The surface this nanobody covers is a mixed one: an exposed strand edge, an oily stretch of helix beside it, and a glycine-rich loop carrying a positive charge. The target is a TonB C-terminal domain-containing protein from a Betaproteobacteria bacterium. The effects on binding described here come from scoring interfaces built by a model, so structures and outcomes alike are computed, not measured.

Target sequence: MNKAGVDRIEGTVLVTVNGDGTFTNVRVGSVNPGSMRNAVQRTFSTVLTDGGCRTKGDGEKFEVEIPFVMKLD
Starting nanobody sequence: QVQLVESGGGLVQAGGSLRLSCAASGFTIGDHNTHWYRQAPGKEREWVAAINGDDGSTHYADSVKGRFTISRDNAKNTVYLQMNSLKPEDTAVYYCNVLEIQPSGLLVLYWGQGTQVTVSA

Backbone model:
């Protein structure tokens, strides 16, 4: 993530949540500041899908748009 | 409030080892998924390893499998990256990243400032 004076990025991400709590089909919905859109897409595609990331699953597969905040140091 | 501090970087010869630490304050690191990323000069940030907060399962990029081990010590609120058999290609700034999924559904992503690892031939 490039630090061009930005310390907070927020927006939404569209995902499929699988029954076991894993995520697929990760796409950025909105991003503020908009210049960070590509960086956010790359970050969430990785942190949600490539590292075994999951939330608590309830056995159902569904699509959801989830708000996010990304805090940069 | 929330802070991630990476440490343990340095200069090491090829074939050597380093252990990186990601110490958290302001939240319990073991409740969340922790990732290590790295970024070499002129390249995009690359995912390296992850440990899942729920069951402690570990996952690695193909380029580091068998050489790197991610682990955690919940008593110290710290995640580690043990790096063995280091190669010049491992030279990068290493970043700790934590994904918090709040009960409200909000995703909060925290990054540390990074620690430099330099592997000389």
């Amino acid at each position: 993530m490039n630090k061009a004076g930005v310390d907070r990025i927020e927006g939404t991400v569209l995902v499929t949540v699988n029954g076991d709590g894993t995520f697929t089909n990760v796409r950025v919905g909105s991003v503020n500041p908009g210049s960070m859109r590509n960086a956010v897409q790359r970050t969430f595609s990785t942190v949600l899908t490539d590292g075994g990331c999951r939330t608590k699953g309830d056995g159902e597969k569904f699509e959801v748009e989830i708000p996010f905040v990304m805090k940069l140091d | 409030q929330v802070q991630l501090v990476e440490s343990g970087g340095g200069l090491v010869q090829a074939g050597g080892s380093l252990r990186l630490s990601c110490a958290a304050s302001g939240f319990t690191i073991g409740d969340h998924n922790t990732h290590w990323y790295r970024q070499a000069p002129g390249k995009e940030r690359e995912w390296v390893a992850a440990i899942n907060g729920d069951d402690g399962s570990t996952h690695y990029a193909d380029s580091v499998k068998g050489r790197f081990t991610i682990s955690r010590d919940n008593a110290k609120n710290t995640v580690y990256l043990q790096m063995n058999s280091l190669k010049p290609e491992d030279t990068a700034v290493y970043y700790c990243n934590v994904l918090e999924i709040q009960p409200s559904g909000l995703l909060v992503l925290y990054w540390g400032q990074g620690t430099q690892v330099t592997v000389s031939a």

Residues are numbered straight along each chain, not by an antibody scheme. In the starting model, the binder's CDR3 runs beside the target strand from I66 to K71. L107, L109 and W111 pair with it backbone to backbone, at P67, V69 and K71. The side chains of L107 and L109 reach oily target residues, including F44 on the helix. At the other end, CDR2 meets the target loop: N52 hydrogen-bonds to the backbone of G52, and D55 forms a salt bridge with R54. Framework residue E44 forms another with the target's R42. This start is the first working design, and each design below is compared with the working design of its moment.

### L107M

Judged against the working design, the L107M variant's predicted hold on the target is neither firmer nor looser. L107 sits in CDR3, packed against F44, L48, I66 and F68. M107 keeps all of that, along with the backbone pairing to P67 and V69, and adds contact with V13. Methionine is also long and oily, which probably explains why so little changes. The working design stays as it was.

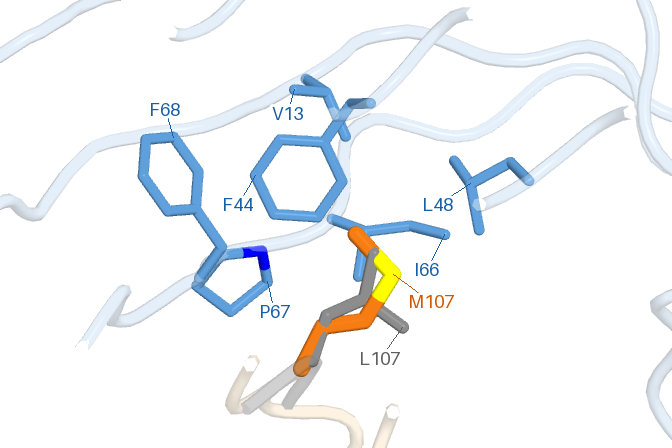
Binder swap L107M beside target residues V13, F44, L48, I66, P67 and F68, with the old side chain gray, the new one orange and the target's residues blue. In every panel, a dashed line is a polar contact in that particular model; the description keeps to bonds found in a majority of the models.

### L99F, L106P and L109M

Variant L99F, L106P, L109M on the binder; predicted affinity is much decreased relative to the working design. All three positions are in CDR3. L99 only grazes the helix and C53, L106 lies against P67, F68 and V69, and L109 packs on F44, V47 and M70 while pairing with V69 and K71. With the swaps in place, the model no longer settles on a trustworthy arrangement. Proline lacks a backbone N–H and is stiff, so P106 may disturb the loop, but the three effects can't be separated. None is kept.

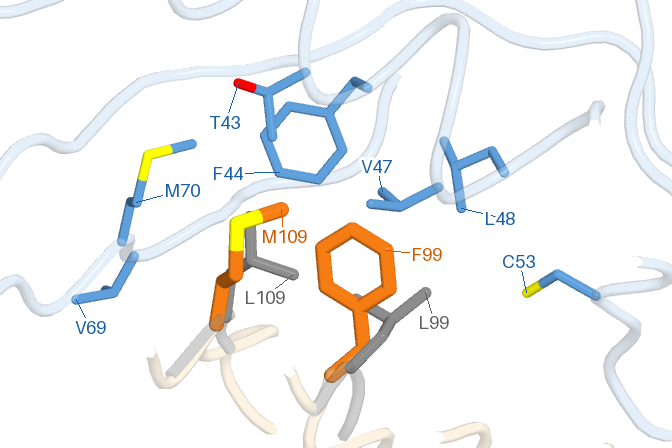
Swaps L109M and L99F laid onto the earlier design's pose, near target residues F44, V47, L48, C53, V69 and M70.

### N52L and V108Y

Mutant N52L, V108Y; the target binding is predicted to be diminished. N52, in CDR2, holds the backbone of the target's G52 through its side chain, while V108 in CDR3 makes only light contact with V69 and K71. The new contacts can't be read with confidence. Leucine's side chain can't hydrogen-bond, so losing the link to G52 is a likely part of the problem, though the tyrosine may contribute too. The working design is unchanged.

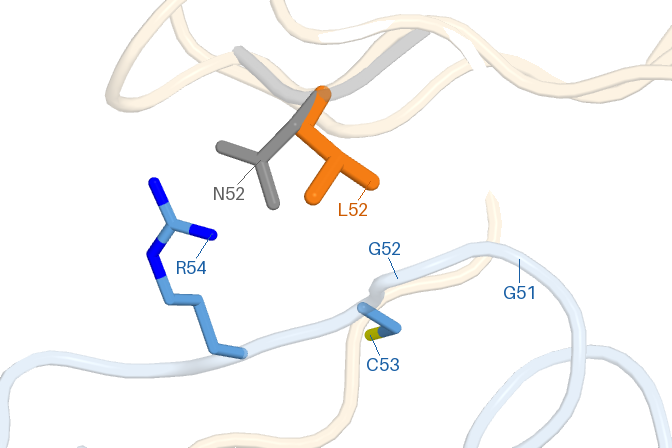
Swap N52L laid onto the earlier design's pose, facing target loop residues G51, G52, C53 and R54.

### G105I and L107I

It is through G105I and L107I that the binder is modified, and its predicted affinity for the target falls sharply. G105 sits in CDR3 with slight contact to I66 and P67; L107 is the residue packed between helix and strand. The modelled interface becomes unreliable. Isoleucine is as oily as leucine, so lost greasiness isn't the issue. Bulk at position 105, where glycine has no side chain, may be, but the pair was only tried together. Both swaps are dropped.

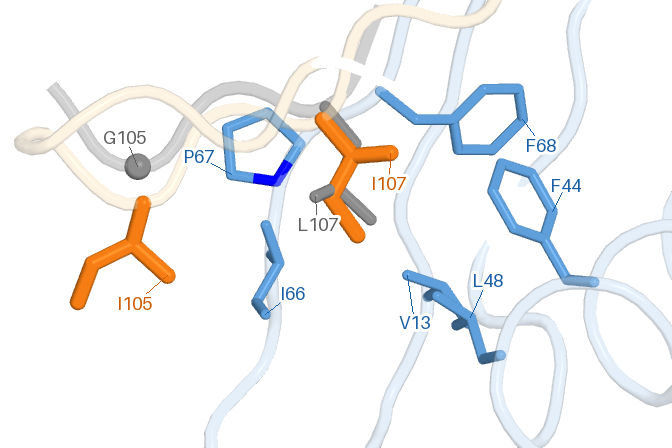
Swaps L107I and G105I near target residues V13, F44, L48, I66, P67 and F68.

### A50E and D55Y

Binding was evaluated for A50E with D55Y, which is predicted to hurt binding. Both residues belong to CDR2. The small A50 rests on G51 of the target, and D55 pairs its negative charge with the positive R54. No dependable contacts emerge for the replacements. Tyrosine carries no charge to offer R54, so the lost salt bridge is a reasonable suspect, but the bulkier, charged E50 could matter as much. The working design carries on without them.

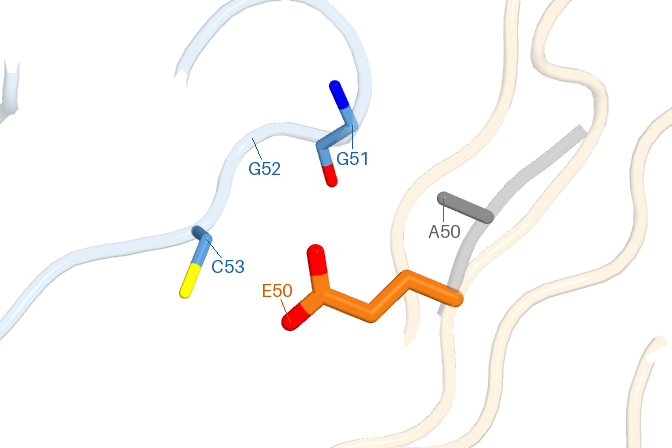
Swap A50E in the binder's CDR2, beside target residues G51, G52 and C53.

### L107S

Judged against the working design, the L107S variant's predicted hold on the target is looser. This swap stands alone, so the effect belongs to position 107. Leucine there fills an oily space bounded by F44, L48, I66 and F68. Serine is small and polar, and the model gives no confident picture of how it sits. The likely reason is that it can't replace leucine's greasy bulk. L107 remains.

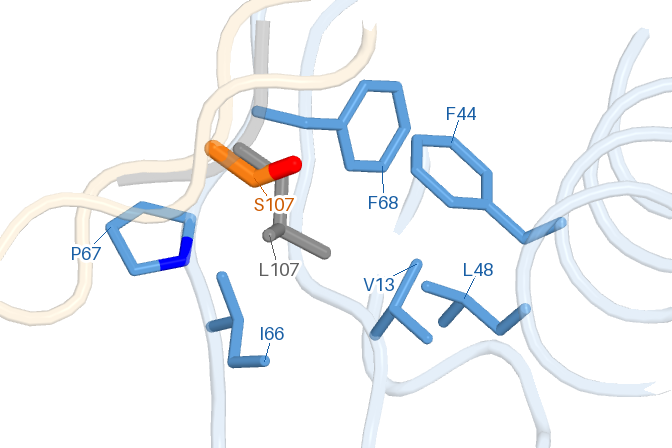
Swap L107S facing target residues V13, F44, L48, I66, P67 and F68.

### L106R

Variant L106R on the binder; predicted affinity is matched to the working design. L106, next door in CDR3, packs on P67, F68 and V69. R106 keeps only the contact with P67, and its positive charge comes close to the target's own R8. That looks like a poorer set of contacts, yet the prediction barely moves, and the contacts don't say why. The leucine is kept.

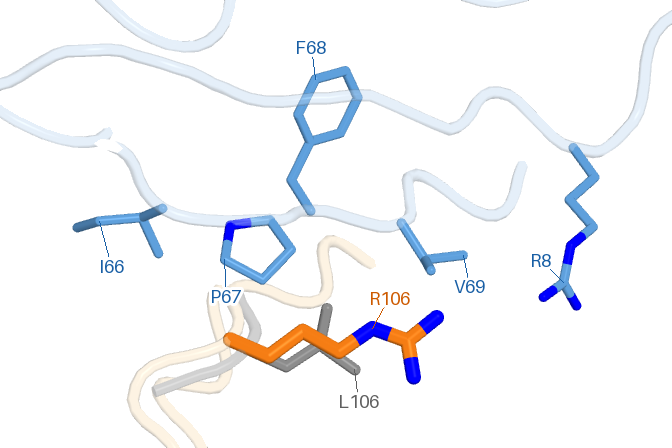
Swap L106R near target residues R8, I66, P67, F68 and V69.

### L99F and L107H

Mutant L99F, L107H; the target binding is predicted to be greatly diminished. L99 brushes F44, V47, L48 and C53 from CDR3, and L107 is buried among oily residues close by. Neither replacement has a pose that can be trusted. Histidine is more polar than leucine and would sit awkwardly against F44, I66 and F68, which may explain much of the drop. The share owed to F99 is unknown. Neither swap is carried forward.

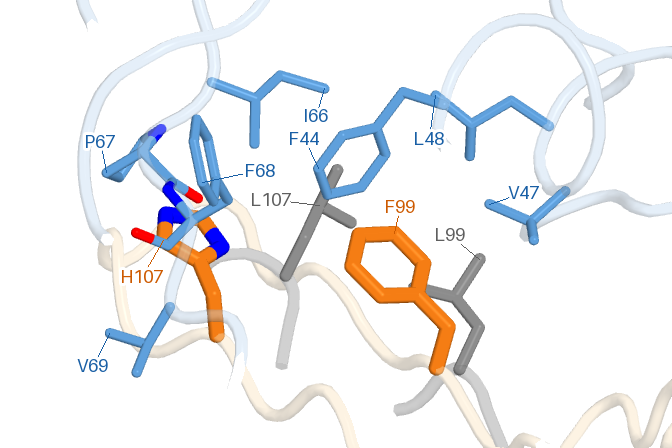
Swaps L107H and L99F laid onto the earlier design's pose, near target residues F44, V47, L48, I66, P67, F68 and V69.

### D54E and Y110D

It is through D54E and Y110D that the binder is modified, and its predicted affinity for the target falls steeply. D54, in CDR2, lightly touches R54; E54 would keep the negative charge on a slightly longer side chain. Y110, late in CDR3, lays its ring against K71. Aspartate's charge is opposite to lysine's, so charge alone doesn't account for the result. With the new interface unclear, the loss of the broad tyrosine is only a possible cause. The working design stays put.

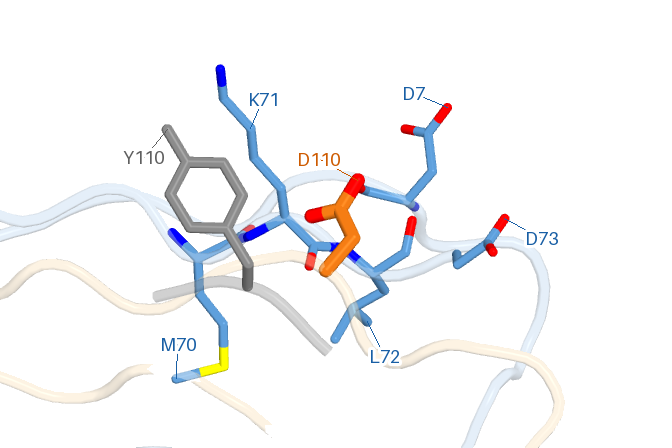
Swap Y110D laid onto the earlier design's pose, near target residues M70, K71, L72 and D73.

### N52R and L109V

Binding was evaluated for N52R with L109V, which is predicted to help binding. In CDR2, R52 still hydrogen-bonds to the backbone of G52 and now packs on it, though its charge lies near the target's like-charged R54. In CDR3, V109 keeps F44, M70 and the backbone pairing with V69 and K71, but the smaller side chain gives up V47. Elsewhere, Y37 gains a hydrogen bond to T46, while A50 lets go of G51. The contacts don't show which swap helps. Both enter the working design.

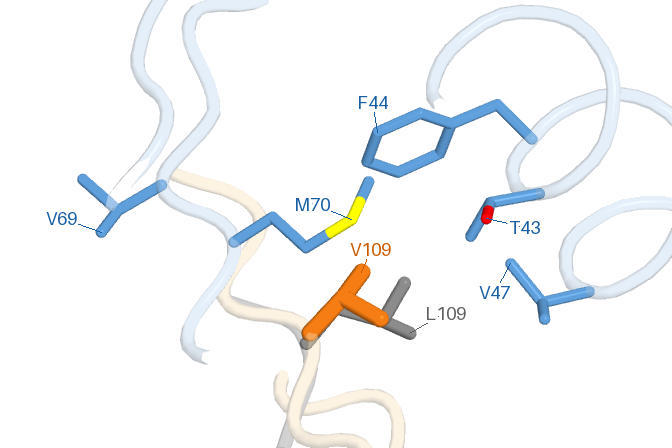
Swap L109V beside target residues T43, F44, V47, V69 and M70.

### R52Q and V108Y

Judged against the working design, the R52Q, V108Y variant's predicted hold on the target is much looser. Q52 keeps the hydrogen bond to G52's backbone but loses the packing there, and the like charge near R54 goes away. Y108 packs on V69 and K71, which V108 hardly reached. Meanwhile its neighbor L107 loses touch with L48. The larger tyrosine may be disturbing that oily contact, though the pair can't be untangled. R52 and V108 stay.

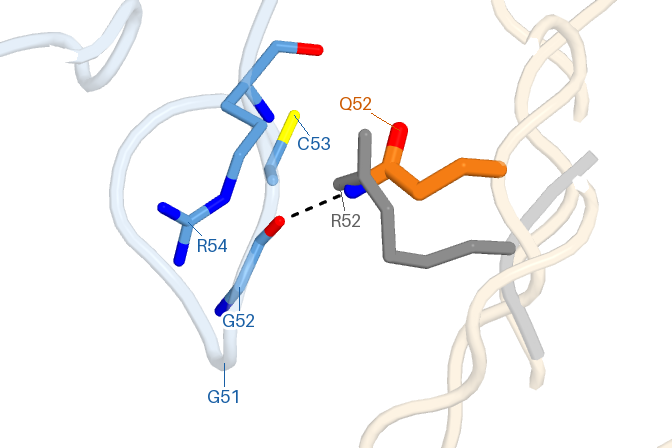
Swap R52Q in the binder's CDR2, facing target residues G51, G52, C53 and R54.

### R52E and L107T

Variant R52E, L107T on the binder; predicted affinity is strongly decreased relative to the working design. R52 reaches the glycine loop from CDR2, and L107 fills the oily space in CDR3. The model finds no convincing placement for either new side chain. E52 would bring a negative charge toward R54, which sounds favorable on paper. Threonine, though, is smaller and more polar than leucine, a plausible reason for the fall. Both swaps are set aside.

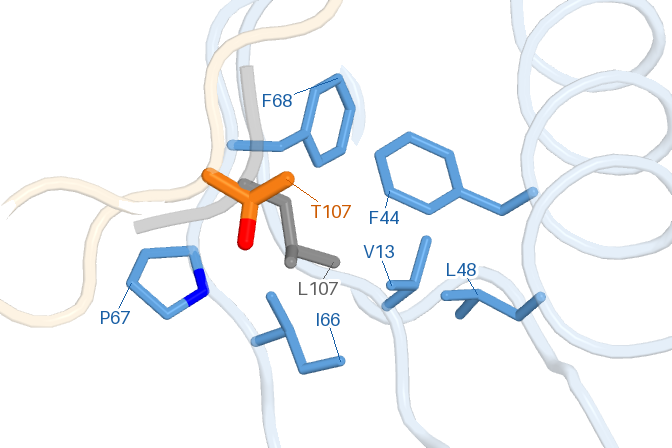
Swap L107T near target residues V13, F44, L48, I66, P67 and F68.

### N97V and L107V

Mutant N97V, L107V; the target binding is predicted to be diminished. N97, at the start of CDR3, just grazes V47, and V97 does the same. V107 holds on to F44, I66 and the backbone pairing with P67 and V69, but loses L48 and F68. Valine is shorter than leucine, which fits those losses. V108 picks up packing on K71, without making up the difference. The working design keeps N97 and L107.

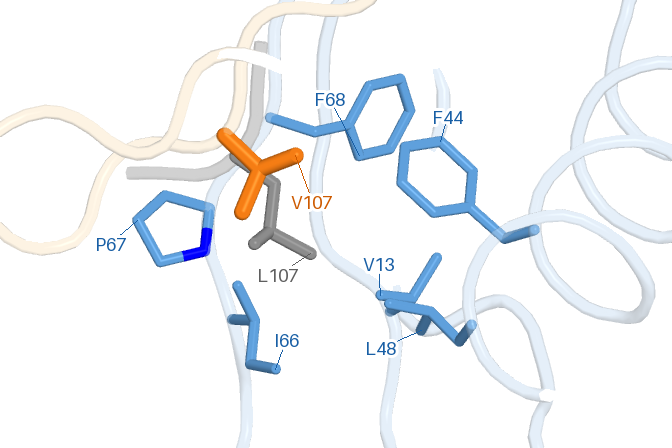
Swap L107V, shown with target residues V13, F44, L48, I66, P67 and F68.

### L107M and V109P

It is through L107M and V109P that the binder is modified, and its predicted affinity for the target falls a long way. Both residues pair with the target strand through their backbones, 107 with P67 and V69, 109 with V69 and K71. The model can't place the new pair reliably. Proline has no backbone N–H, so it is a poor candidate for strand pairing, and P109 is the likelier culprit. This design alone can't prove it. Neither swap is kept.

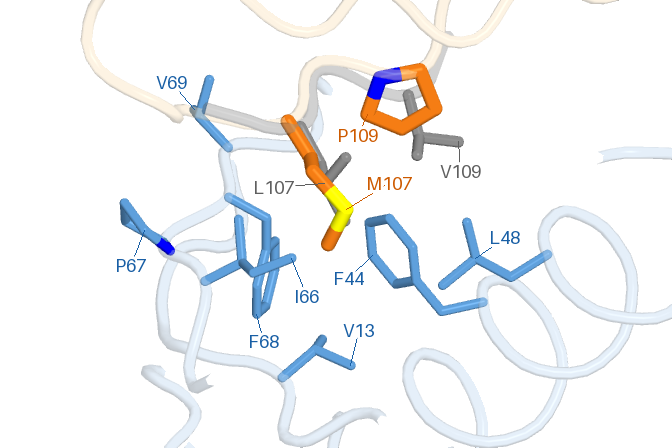
Swaps L107M and V109P near target residues V13, F44, L48, I66, P67, F68 and V69.

### V109P

Binding was evaluated for V109P, which is predicted to hurt binding badly. Here proline is tested by itself. V109 packs on F44 and M70 and pairs backbone to backbone with V69 and K71; for P109, no contacts can be stated with confidence. The missing N–H again offers the simplest explanation, and this time no second swap shares the blame. V109 stays in the working design.

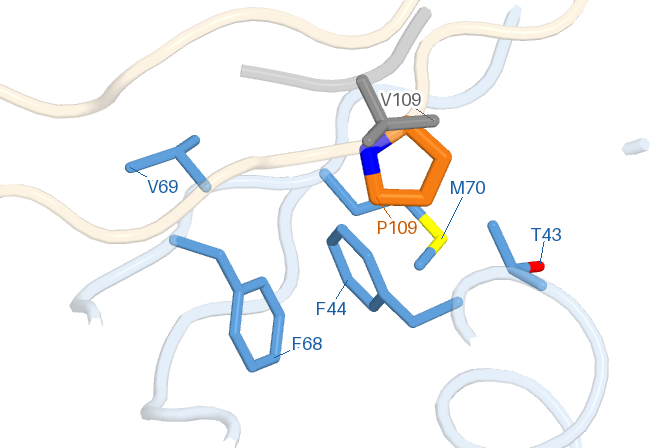
Swap V109P laid onto the earlier design's pose, beside target residues T43, F44, F68, V69 and M70.

### L107V

Judged against the working design, the L107V variant's predicted hold on the target is far looser. Without N97V alongside, valine at 107 no longer gives a dependable interface. Leucine's contacts with F44, L48, I66 and F68 are the ones at stake, and valine's smaller size is again the likely weakness. Why it fares worse alone than with N97V isn't clear from the contacts. L107 is retained.

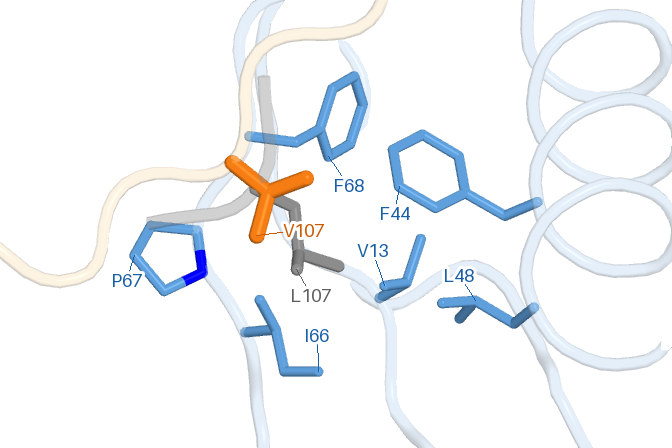
The single swap L107V facing target residues V13, F44, L48, I66, P67 and F68.

### N33D, E100D and L107M

Variant N33D, E100D, L107M on the binder; predicted affinity is increased relative to the working design. D33, in CDR1, only skims C53, just as N33 did, and position 100 in CDR3 has no steady target contact before or after. M107 keeps leucine's contacts and adds V13. Around them, H35 packs on V47, E44 on R42 and W47 on T46, while Y37 loses its hydrogen bond to D50. The extra oily contact may help, but the three swaps aren't separated. All join the working design.

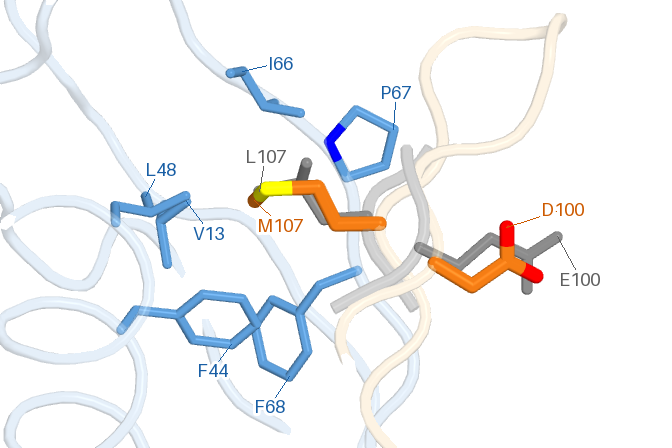
Swaps L107M and E100D, with target residues V13, F44, L48, I66, P67 and F68.

### R52N

Mutant R52N; the target binding is predicted to be enhanced. This returns position 52 to the starting asparagine. R52 hydrogen-bonds to the backbone of G52 and packs on G52 and C53, with its charge close to R54. N52 gives up that packing but hydrogen-bonds to the backbones of both G51 and G52, and H35 gains a hydrogen bond to the backbone of V47. Removing the like charge near R54 is a likely reason for the gain. N52 enters the working design.

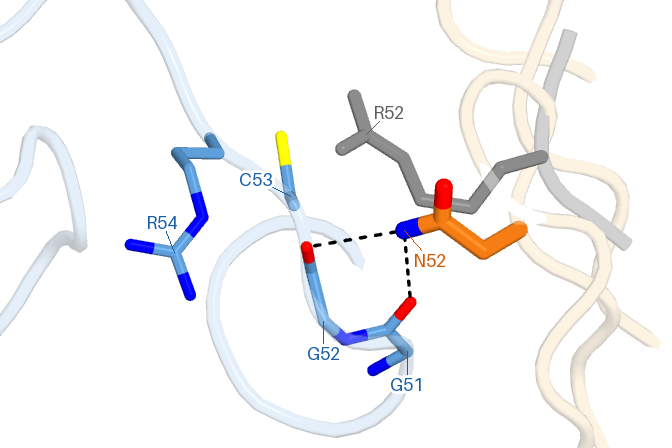
Swap R52N in the binder's CDR2, near target residues G51, G52, C53 and R54.

### The final design

The last working design is the overall best, and its predicted binding is far better than the start's. It differs by four swaps: N33D, E100D, L107M and L109V.

Final nanobody sequence: QVQLVESGGGLVQAGGSLRLSCAASGFTIGDHDTHWYRQAPGKEREWVAAINGDDGSTHYADSVKGRFTISRDNAKNTVYLQMNSLKPEDTAVYYCNVLDIQPSGLMVVYWGQGTQVTVSA

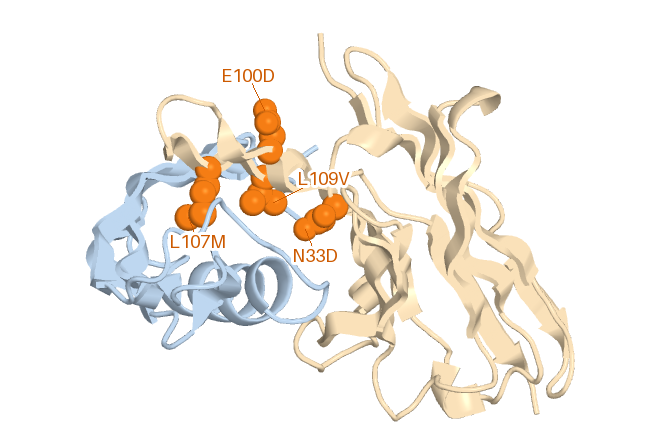
The whole final complex, target pale blue and binder pale orange, with the side chains that differ from the start as orange spheres.

### What this target wants from a binder

The predictions favor a CDR3 that pairs with the target's strand and offers it oily side chains. Position 107 matters most clearly: it wants a long, greasy residue, leucine or methionine, to reach F44, L48, I66 and F68. Serine and valine each lose ground there alone, and threonine, histidine and isoleucine do so in company. Position 109 suits valine, which arrived together with N52R; proline is to be avoided there. Position 106 is more forgiving, since arginine does about as well as leucine.

At the glycine loop, a short polar side chain at 52 is favored. Asparagine improves on arginine in a direct swap, with hydrogen bonds to the backbones of G51 and G52 and no positive charge beside R54. Leucine, glutamine and glutamate at 52 all appear in weaker designs, but each had a partner swap.

Around these, the final model leans on H35 at V47, Y37 and W47 at T46, and E44's negative charge on R42. Those four were never varied, so keeping them is the cautious choice. Y110 against K71 also looks worth keeping, and tyrosine at 108 or phenylalanine at 99 worth avoiding, though these hints come only from combined swaps. What N33D and E100D contribute remains open.